A nanobody against the glycine cleavage system H protein

The binder in this study covered a patch of strands, loops and a short stretch of helix on the glycine cleavage system H protein from Gammaproteobacteria, a surface that mixed charged and hydrophobic side chains. Every structure and every change in binding described here came from computation, not from measurement.

Target sequence: MSNLPPQLRYTESHSWVIFEDDVLLVGITDYAQNALGDIVFVESPEDGMHYQQGQQIGMIESVKTGSDIYAPVTGKVVDVNEALINSPELINEDPYSAWIYKILPASKVEIEQLLTAKDYLNLINKN

Starting nanobody: EVQLVESGGGLVQAGGSLRLSCAASGFTFSSKAMYWYRQAPGKEREWVAAISSKGDTAYADSVKGRFTISRDNSKNTVYLQMNSLKPEDTAVYYCNVAIFLRGLRYIDYWGQGTQVTVSS

Backbone model:
């Protein structure tokens, strides 16, 4: 079973989310990195760009396949994790430390819609 | 005790401008993102603009290019400069801060609101 820290929130597209001060830290789940295999490239969102909830915001490529990543909330990207440019395998090593980007949420109500660890576990167990 | 007090609303002709202010107290203002929302009669409260503690801004599509959010940490005040006002901007405008807790839990604090009325 995938590790699912209970203090995080999750999306149907396999992102995890937590506050860091006044912005959201976003990465992909342990389930997602396991399904992808060895990650070789991360196409991060564009720093400073505004995204709508559910909009494609980036892509992750592994030796097996690629997967789009989607914005968990409407907001503006305010930072990207440059360590993943040279070391995308950090996501495989510890996905919950390997944040991909930070986003300033525009609407806080979208945060309330995010899945708890329990709801996300139910989602991935249906597959 | 967190308090937010909006001011600067009023009646203005279409095409005009208003500047809203929100005086904040009871929390560490300089470390928190601040938000403006509005609520028109018969409609749900909607987000208008946000400014992070570092000064990054975001705007709803309906106000982009016309409204500017700013902050003055020395005065614990957030502002909304509203230009090129339209009748559809008519609403009560609310200042908001969220005090974040663990696990994406938060407590919203709202001001009393200030009425903006844009006549055609």
């Amino acid at each position: 079973m995938s590790n699912l820290p209970p203090q995080l929130r999750y999306t149907e597209s396999h992102s995890w989310v937590i506050f860091e001060d006044d912005v959201l830290l976003v990465g992909i789940t342990d389930y997602a990195q396991n399904a992808l295999g060895d990650i070789v490239f991360v196409e991060s969102p564009e720093d400073g760009m505004h995204y709508q909830q559910g909009q494609q915001i980036g892509m992750i490529e592994s030796v097996k396949t690629g997967s789009d990543i989607y914005a968990p909330v409407t907001g503006k990207v305010v930072d990207v994790n440059e360590a993943l440019i040279n070391s995308p395998e950090l996501i495989n090593e510890d996905p919950y430390s390997a944040w991909i980007y930070k986003i300033l949420p525009a609407s806080k109500v979208e945060i309330e819609q995010l899945l708890t660890a329990k709801d996300y576990l139910n989602l991935i167990n249906k597959n | 005790e967190v308090q937010l007090v909006e001011s600067g609303g009023g009646l203005v002709q279409a095409g005009g401008s208003l500047r809203l202010s929100c005086a904040a107290s009871g929390f560490t203002f300089s470390s928190k993102a601040m938000y403006w929302y509005r609520q028109a009669p018969g409609k749900e409260r909607e987000w208008v603009a946000a400014i992070s503690s570092k000064g990054d801004t975001a705007y709803a599509d309906s106000v982009k290019g016309r409204f500017t959010i700013s902050r003055d940490n020395s005065k614990n005040t957030v502002y909304l400069q509203m230009n090129s006002l339209k009748p559809e901007d008519t609403a009560v405008y609310y200042c908001n801060v969220a005090i974040f807790l663990r696990g994406l839990r938060y407590i919203d604090y709202w001001g009393q609101g200030t009425q903006v009325t844009v006549s055609s």

Numbering is sequential along each chain and follows no antibody scheme. Residues belong to the binder unless marked as the target's. Each step was made on the best design so far, called the parent, and compared with it.

Step 1 combined A33Y in CDR1 with F100I and L104Y in CDR3. A33 had rested against target D22, F100 against target F19, and L104 among target R9, I18, F19 and I111. The variant underperformed badly in silico. It had no reliable pose, so crowding by the new tyrosines was only a guess.

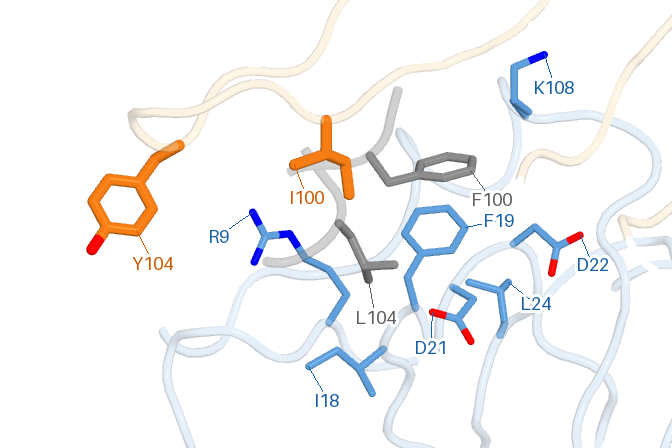
L104Y and F100I, laid onto the parent's pose near target R9, I18 and F19, with old side chains gray, new ones orange and target residues blue. Dashes in these pictures mark polar contacts in a single prediction; some don't hold up in repeat predictions, and the text doesn't count them.

Step 2 made A58Y and Y59K in CDR2, along with L104S. A58 had grazed target H50, K76 and L104, Y59 had grazed target H50, and the binder's L104 had filled the patch around target I18. By the model, this design was much less likely to bind. Its placement was uncertain, and no one substitution could be blamed.

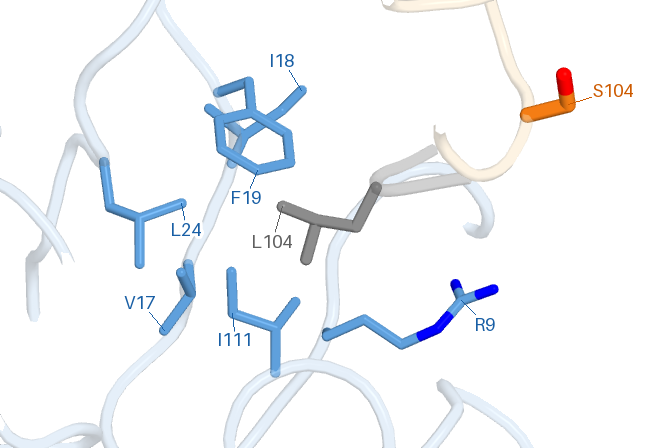
L104S, overlaid on the parent's pose beside target I18, F19 and I111.

Step 3 introduced S52Y, Y106T and D108R. S52 in CDR2 had leaned on target L104. In CDR3, Y106 had packed and hydrogen-bonded with target K108 and E112, and D108 had formed a salt bridge with target K108. The result fell far below the parent in silico. No dependable pose emerged, but placing arginine opposite a lysine plausibly turned attraction into repulsion.

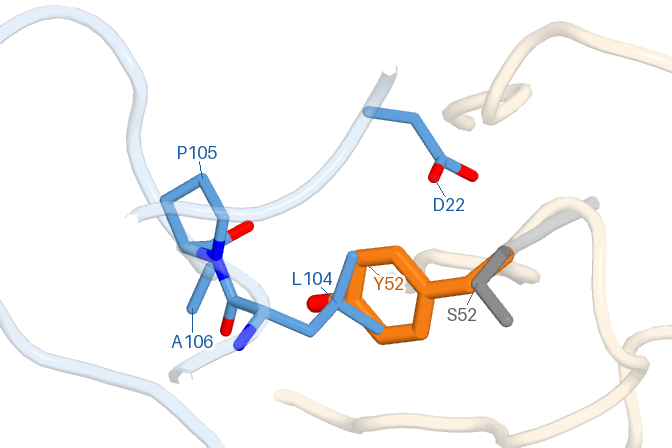
S52Y, laid onto the parent's pose near target D22, L104 and P105.

Step 4 tried Y35V, F100L and L104I. Y35 in CDR1 had hydrogen-bonded to the backbone of target P105 and lain against target K108, while the other two had both touched target F19. The model rated the variant far less likely to bind and could not place it firmly. Valine lacked tyrosine's reach and hydrogen bonding, which may have contributed.

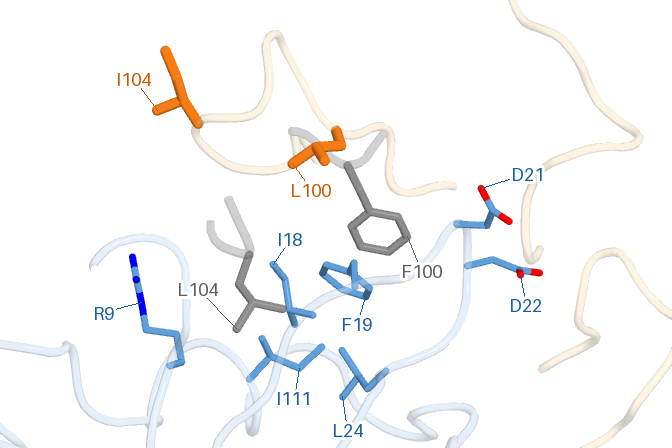
L104I and F100L, superposed on the parent's pose by target I18, F19 and I111.

Step 5 brought together A33V, Y35L and D56S. The old residues had met target D22, target P105 and K108, and, from CDR2, target V78, respectively. This design also underperformed heavily in silico, with no trustworthy pose. Leucine could not donate a side-chain hydrogen bond to the target backbone, although its effect was not isolated.

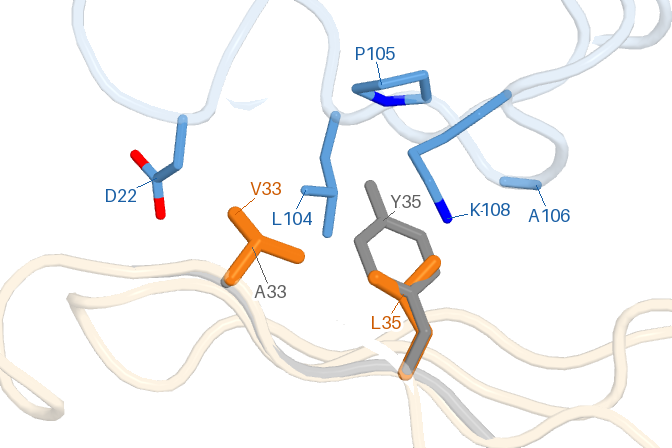
Y35L and A33V, laid onto the parent's pose near target D22, P105 and K108.

Step 6 made Y35R, S53T and D108N. Y35 and D108 had both engaged target K108, and S53 in CDR2 had hydrogen-bonded to target D22 through backbone and side chain. Binding became much less likely, by the model. The geometry was unresolved, but adding a positive charge and removing a negative one near the lysine probably suited it poorly.

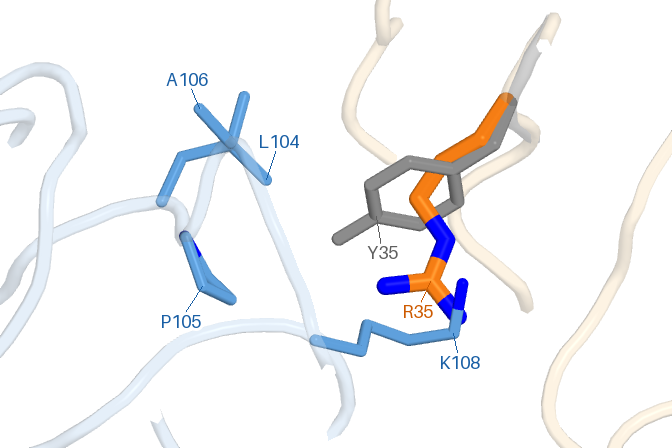
Y35R, overlaid on the parent's pose beside target P105, A106 and K108.

Step 7 combined S52T, S53T and L104G. The serines had contacted target L104 and D22, and the leucine had packed around target I18 and F19. The variant underperformed in silico, clearly but less severely than the earlier ones. It had no settled pose, and the loss of leucine's packing was one possible cause.

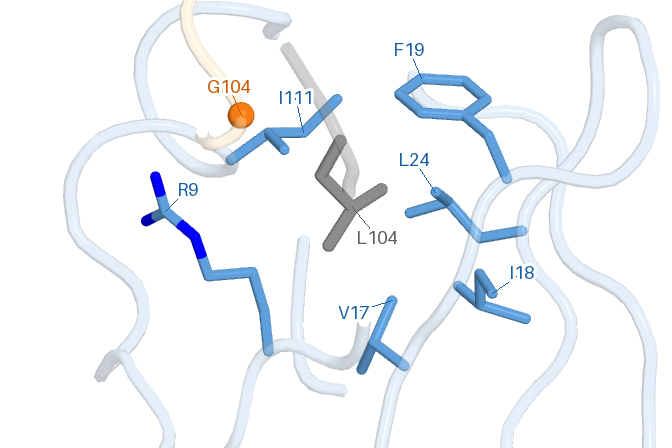
L104G, with target R9, I18, F19 and I111.

Step 8 joined S53T and A58P to N96H in CDR3. S53 had hydrogen-bonded to target D22, A58 had lain lightly near target H50, K76 and L104, and N96 had hydrogen-bonded to target K108. The model found this design far less likely to bind and gave no reliable pose. Proline may have strained the backbone, or histidine may have fitted the lysine poorly.

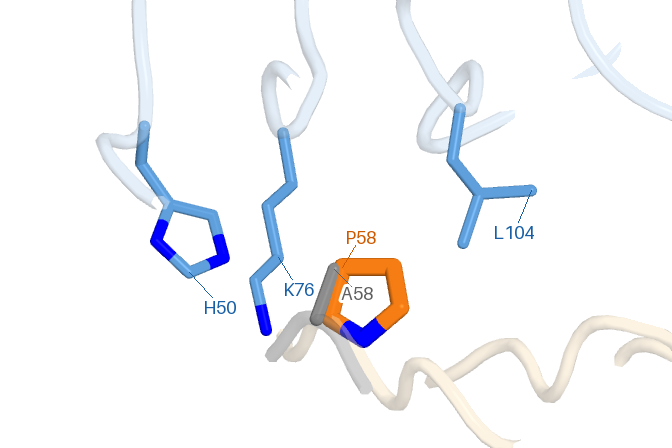
A58P, with target H50, K76 and L104.

Step 9 made the single substitution F100Q, where the phenylalanine had packed against target F19. The variant outperformed the parent in silico and took its place. Glutamine still lay against target F19, so the contacts did not explain the gain. A polar amide may simply have been more comfortable close to the acidic target residues D21 and D22.

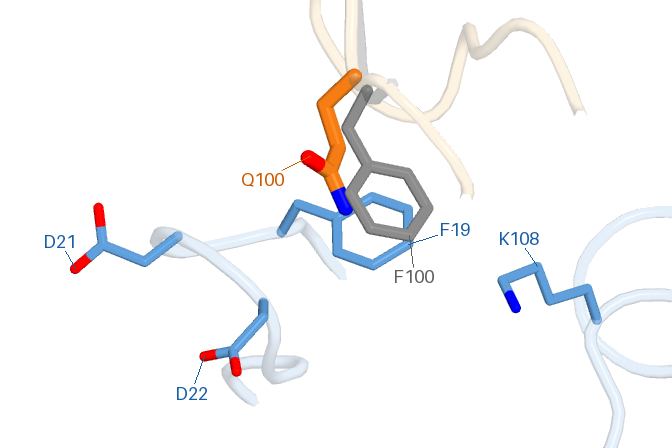
F100Q, with target F19, D21 and D22.

Step 10, now on the Q100 parent, made S31G, Y35R and D56Y. S31 in CDR1 had brushed target D22, Y35 had held target P105 and K108, and D56 had rested on target V78. The design was much less likely to bind, by the model. Its pose was uncertain, though arginine again would have sat near the positive target K108.

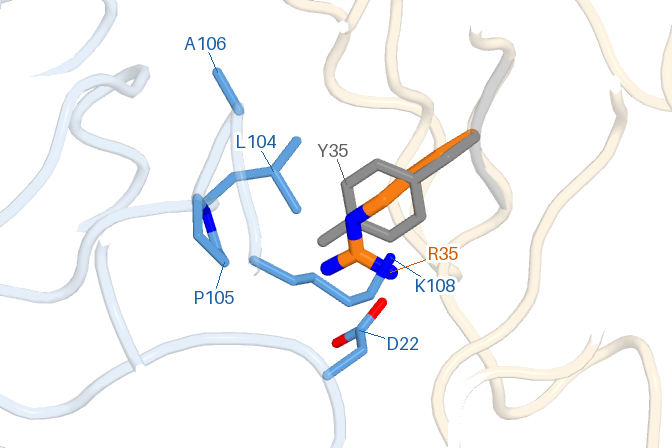
Y35R, laid onto the parent's pose near target D22, P105 and K108.

Step 11 introduced S31E, S52L and T57K. S31 had been just within reach of target D22, S52 had touched target L104, and the backbone of T57 in CDR2 had hydrogen-bonded to target K76. In silico, the variant underperformed by a wide margin and had no firm placement. Both new charges matched those of their target neighbors, so repulsion was a reasonable suspicion.

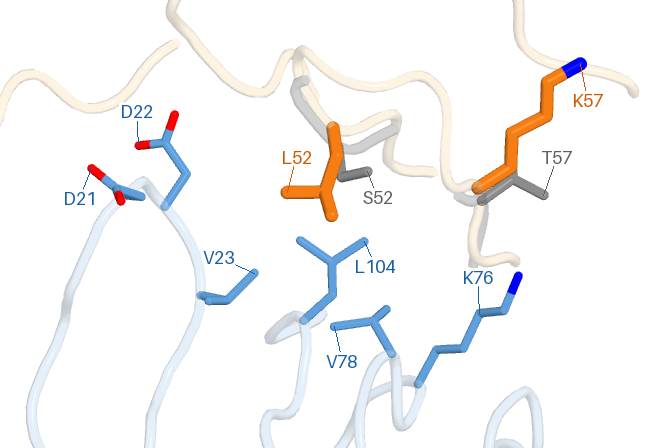
S52L and T57K, with target D22, K76, V78 and L104.

Step 12 tried A50I, S53N and N96Y. A50 in CDR2 had only skimmed target L104, while S53 and N96 had hydrogen-bonded to target D22 and K108, respectively. By the model, binding was far less likely. All three side chains grew and may have crowded the interface, but no dependable pose was available to show it.

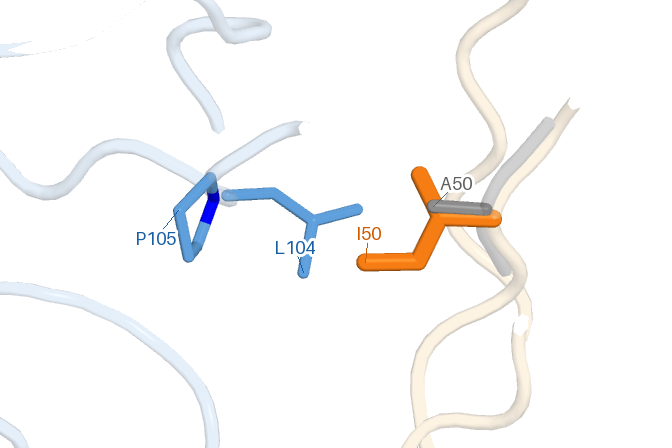
A50I, with target L104 and P105.

Step 13 combined Y35I, T57S and Q100S. Y35 had bonded to the backbone of target P105 and packed on target K108, T57 had bonded to target K76, and Q100 had lain on target F19. The design underperformed sharply in silico and could not be placed with confidence. Like valine and leucine, isoleucine offered neither a ring nor a hydrogen-bond donor at position 35.

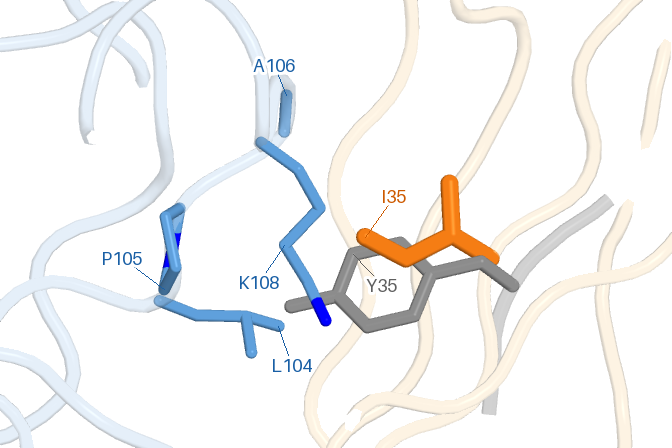
Y35I, with target P105, A106 and K108.

Step 14 made L104G alone. In this parent the leucine had packed against target R9, V17, I18, F19 and I111. The variant was less likely to bind, by the model, and lacked a reliable pose. Here the loss belonged to one substitution, suggesting that this parent relied on the leucine's packing or on a less flexible CDR3.

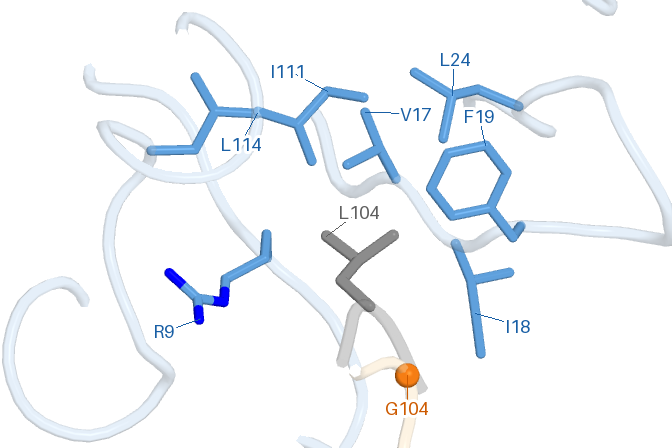
L104G, with target V17, I18, F19 and I111.

Step 15 made Y35W, A58L and L104G. Y35 had contacted target P105 and K108, A58 had by now been resting on target K76, and L104 had covered the patch around target I18. The design greatly outperformed the parent in silico, and all three substitutions were carried forward. W35 packed against target F19, P105 and K108 and hydrogen-bonded to the backbone of target P105 and A106. L58 lay on target H50, G75 and A106, while G104 only grazed target Q7 and I18.

Elsewhere, W47 gained packing on target S107, A98 reached target F19, and D56 formed a salt bridge with target K76. The backbone bonds from A33 to target D22 and from T57 to target K76 were lost, as was the packing of Q100 on target F19. Since L104G alone had hurt this same parent, the gain depended on Y35W, A58L or both. Their larger surfaces probably anchored the binder well enough to make the CDR3 leucine dispensable.

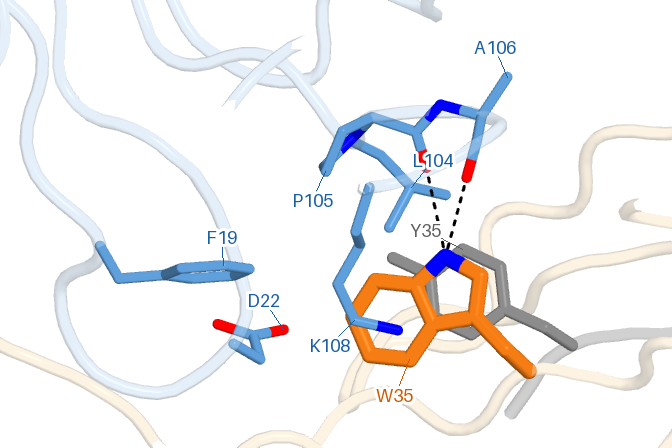
Y35W, with target F19, P105, A106 and K108.

Step 16 introduced S31Q, S53Y and K54S. S31 had brushed target D22, S53 had packed and hydrogen-bonded against it, and K54 in CDR2 had made no lasting contact. The model judged the variant more likely to bind, and it became the parent. Q31 still only brushed target D22, and neither Y53 nor S54 held a steady contact. Instead, K32 formed a salt bridge with target D22, A33 regained its backbone bond to it, and W35 packed on it. Packing was lost between W35 and target F19, S52 and target L104, and D56 and target V78. The gain may have come indirectly, as CDR1 took over the aspartate, and no single substitution could be credited.

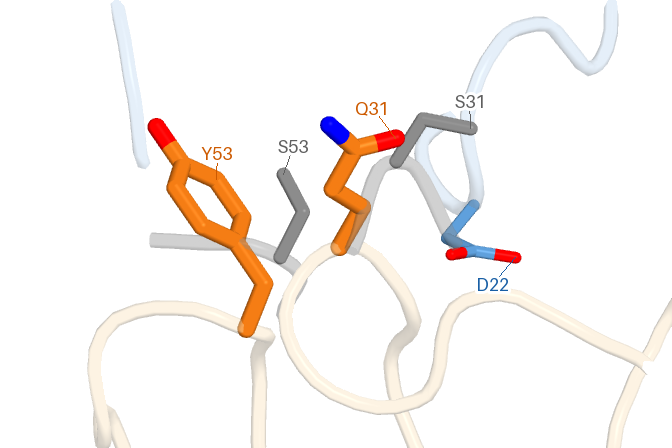
S53Y and S31Q, with target D22.

This design was the best overall, carrying S31Q, Y35W, S53Y, K54S, A58L, F100Q and L104G. By the model, it was far more likely to bind than the start, and its interface was predicted with confidence.

Final nanobody: EVQLVESGGGLVQAGGSLRLSCAASGFTFSQKAMWWYRQAPGKEREWVAAISYSGDTLYADSVKGRFTISRDNSKNTVYLQMNSLKPEDTAVYYCNVAIQLRGGRYIDYWGQGTQVTVSS

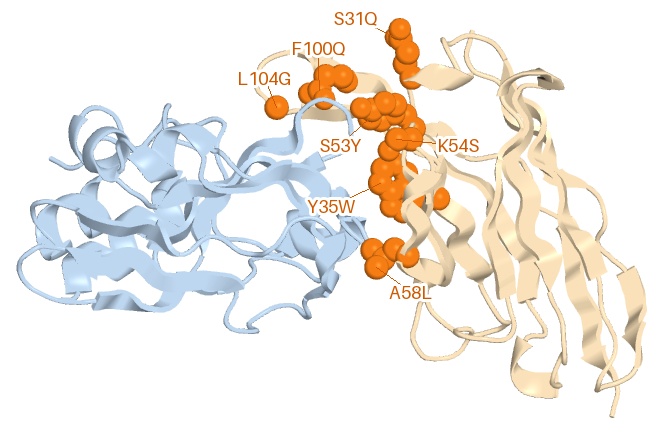
The final complex, with the target pale blue, the binder pale orange and the side chains that differ from the start as orange spheres.

The predictions favored a binder that surrounded target K108, with an acid at 108, hydrogen bonds from N96 and framework Y37, and packing from W35, A98 and Y106. They favored a large aromatic donor at 35 for the backbone of target P105 and A106, together with a hydrophobic leucine at 58, beside W47. Glutamine was preferred to phenylalanine at 100, where it finally packed on target F19 and bonded to the backbone of target F19 and D21. Opposite charges were paired at the edges, K32 with target D22 and D56 with target K76.

The predictions disfavored designs with aliphatic residues or arginine at 35, without the acid at 108, or with new charges facing like charges, although those substitutions were only seen in combination. Removing the leucine at 104 was best avoided unless other anchors, here W35 and L58, came with it.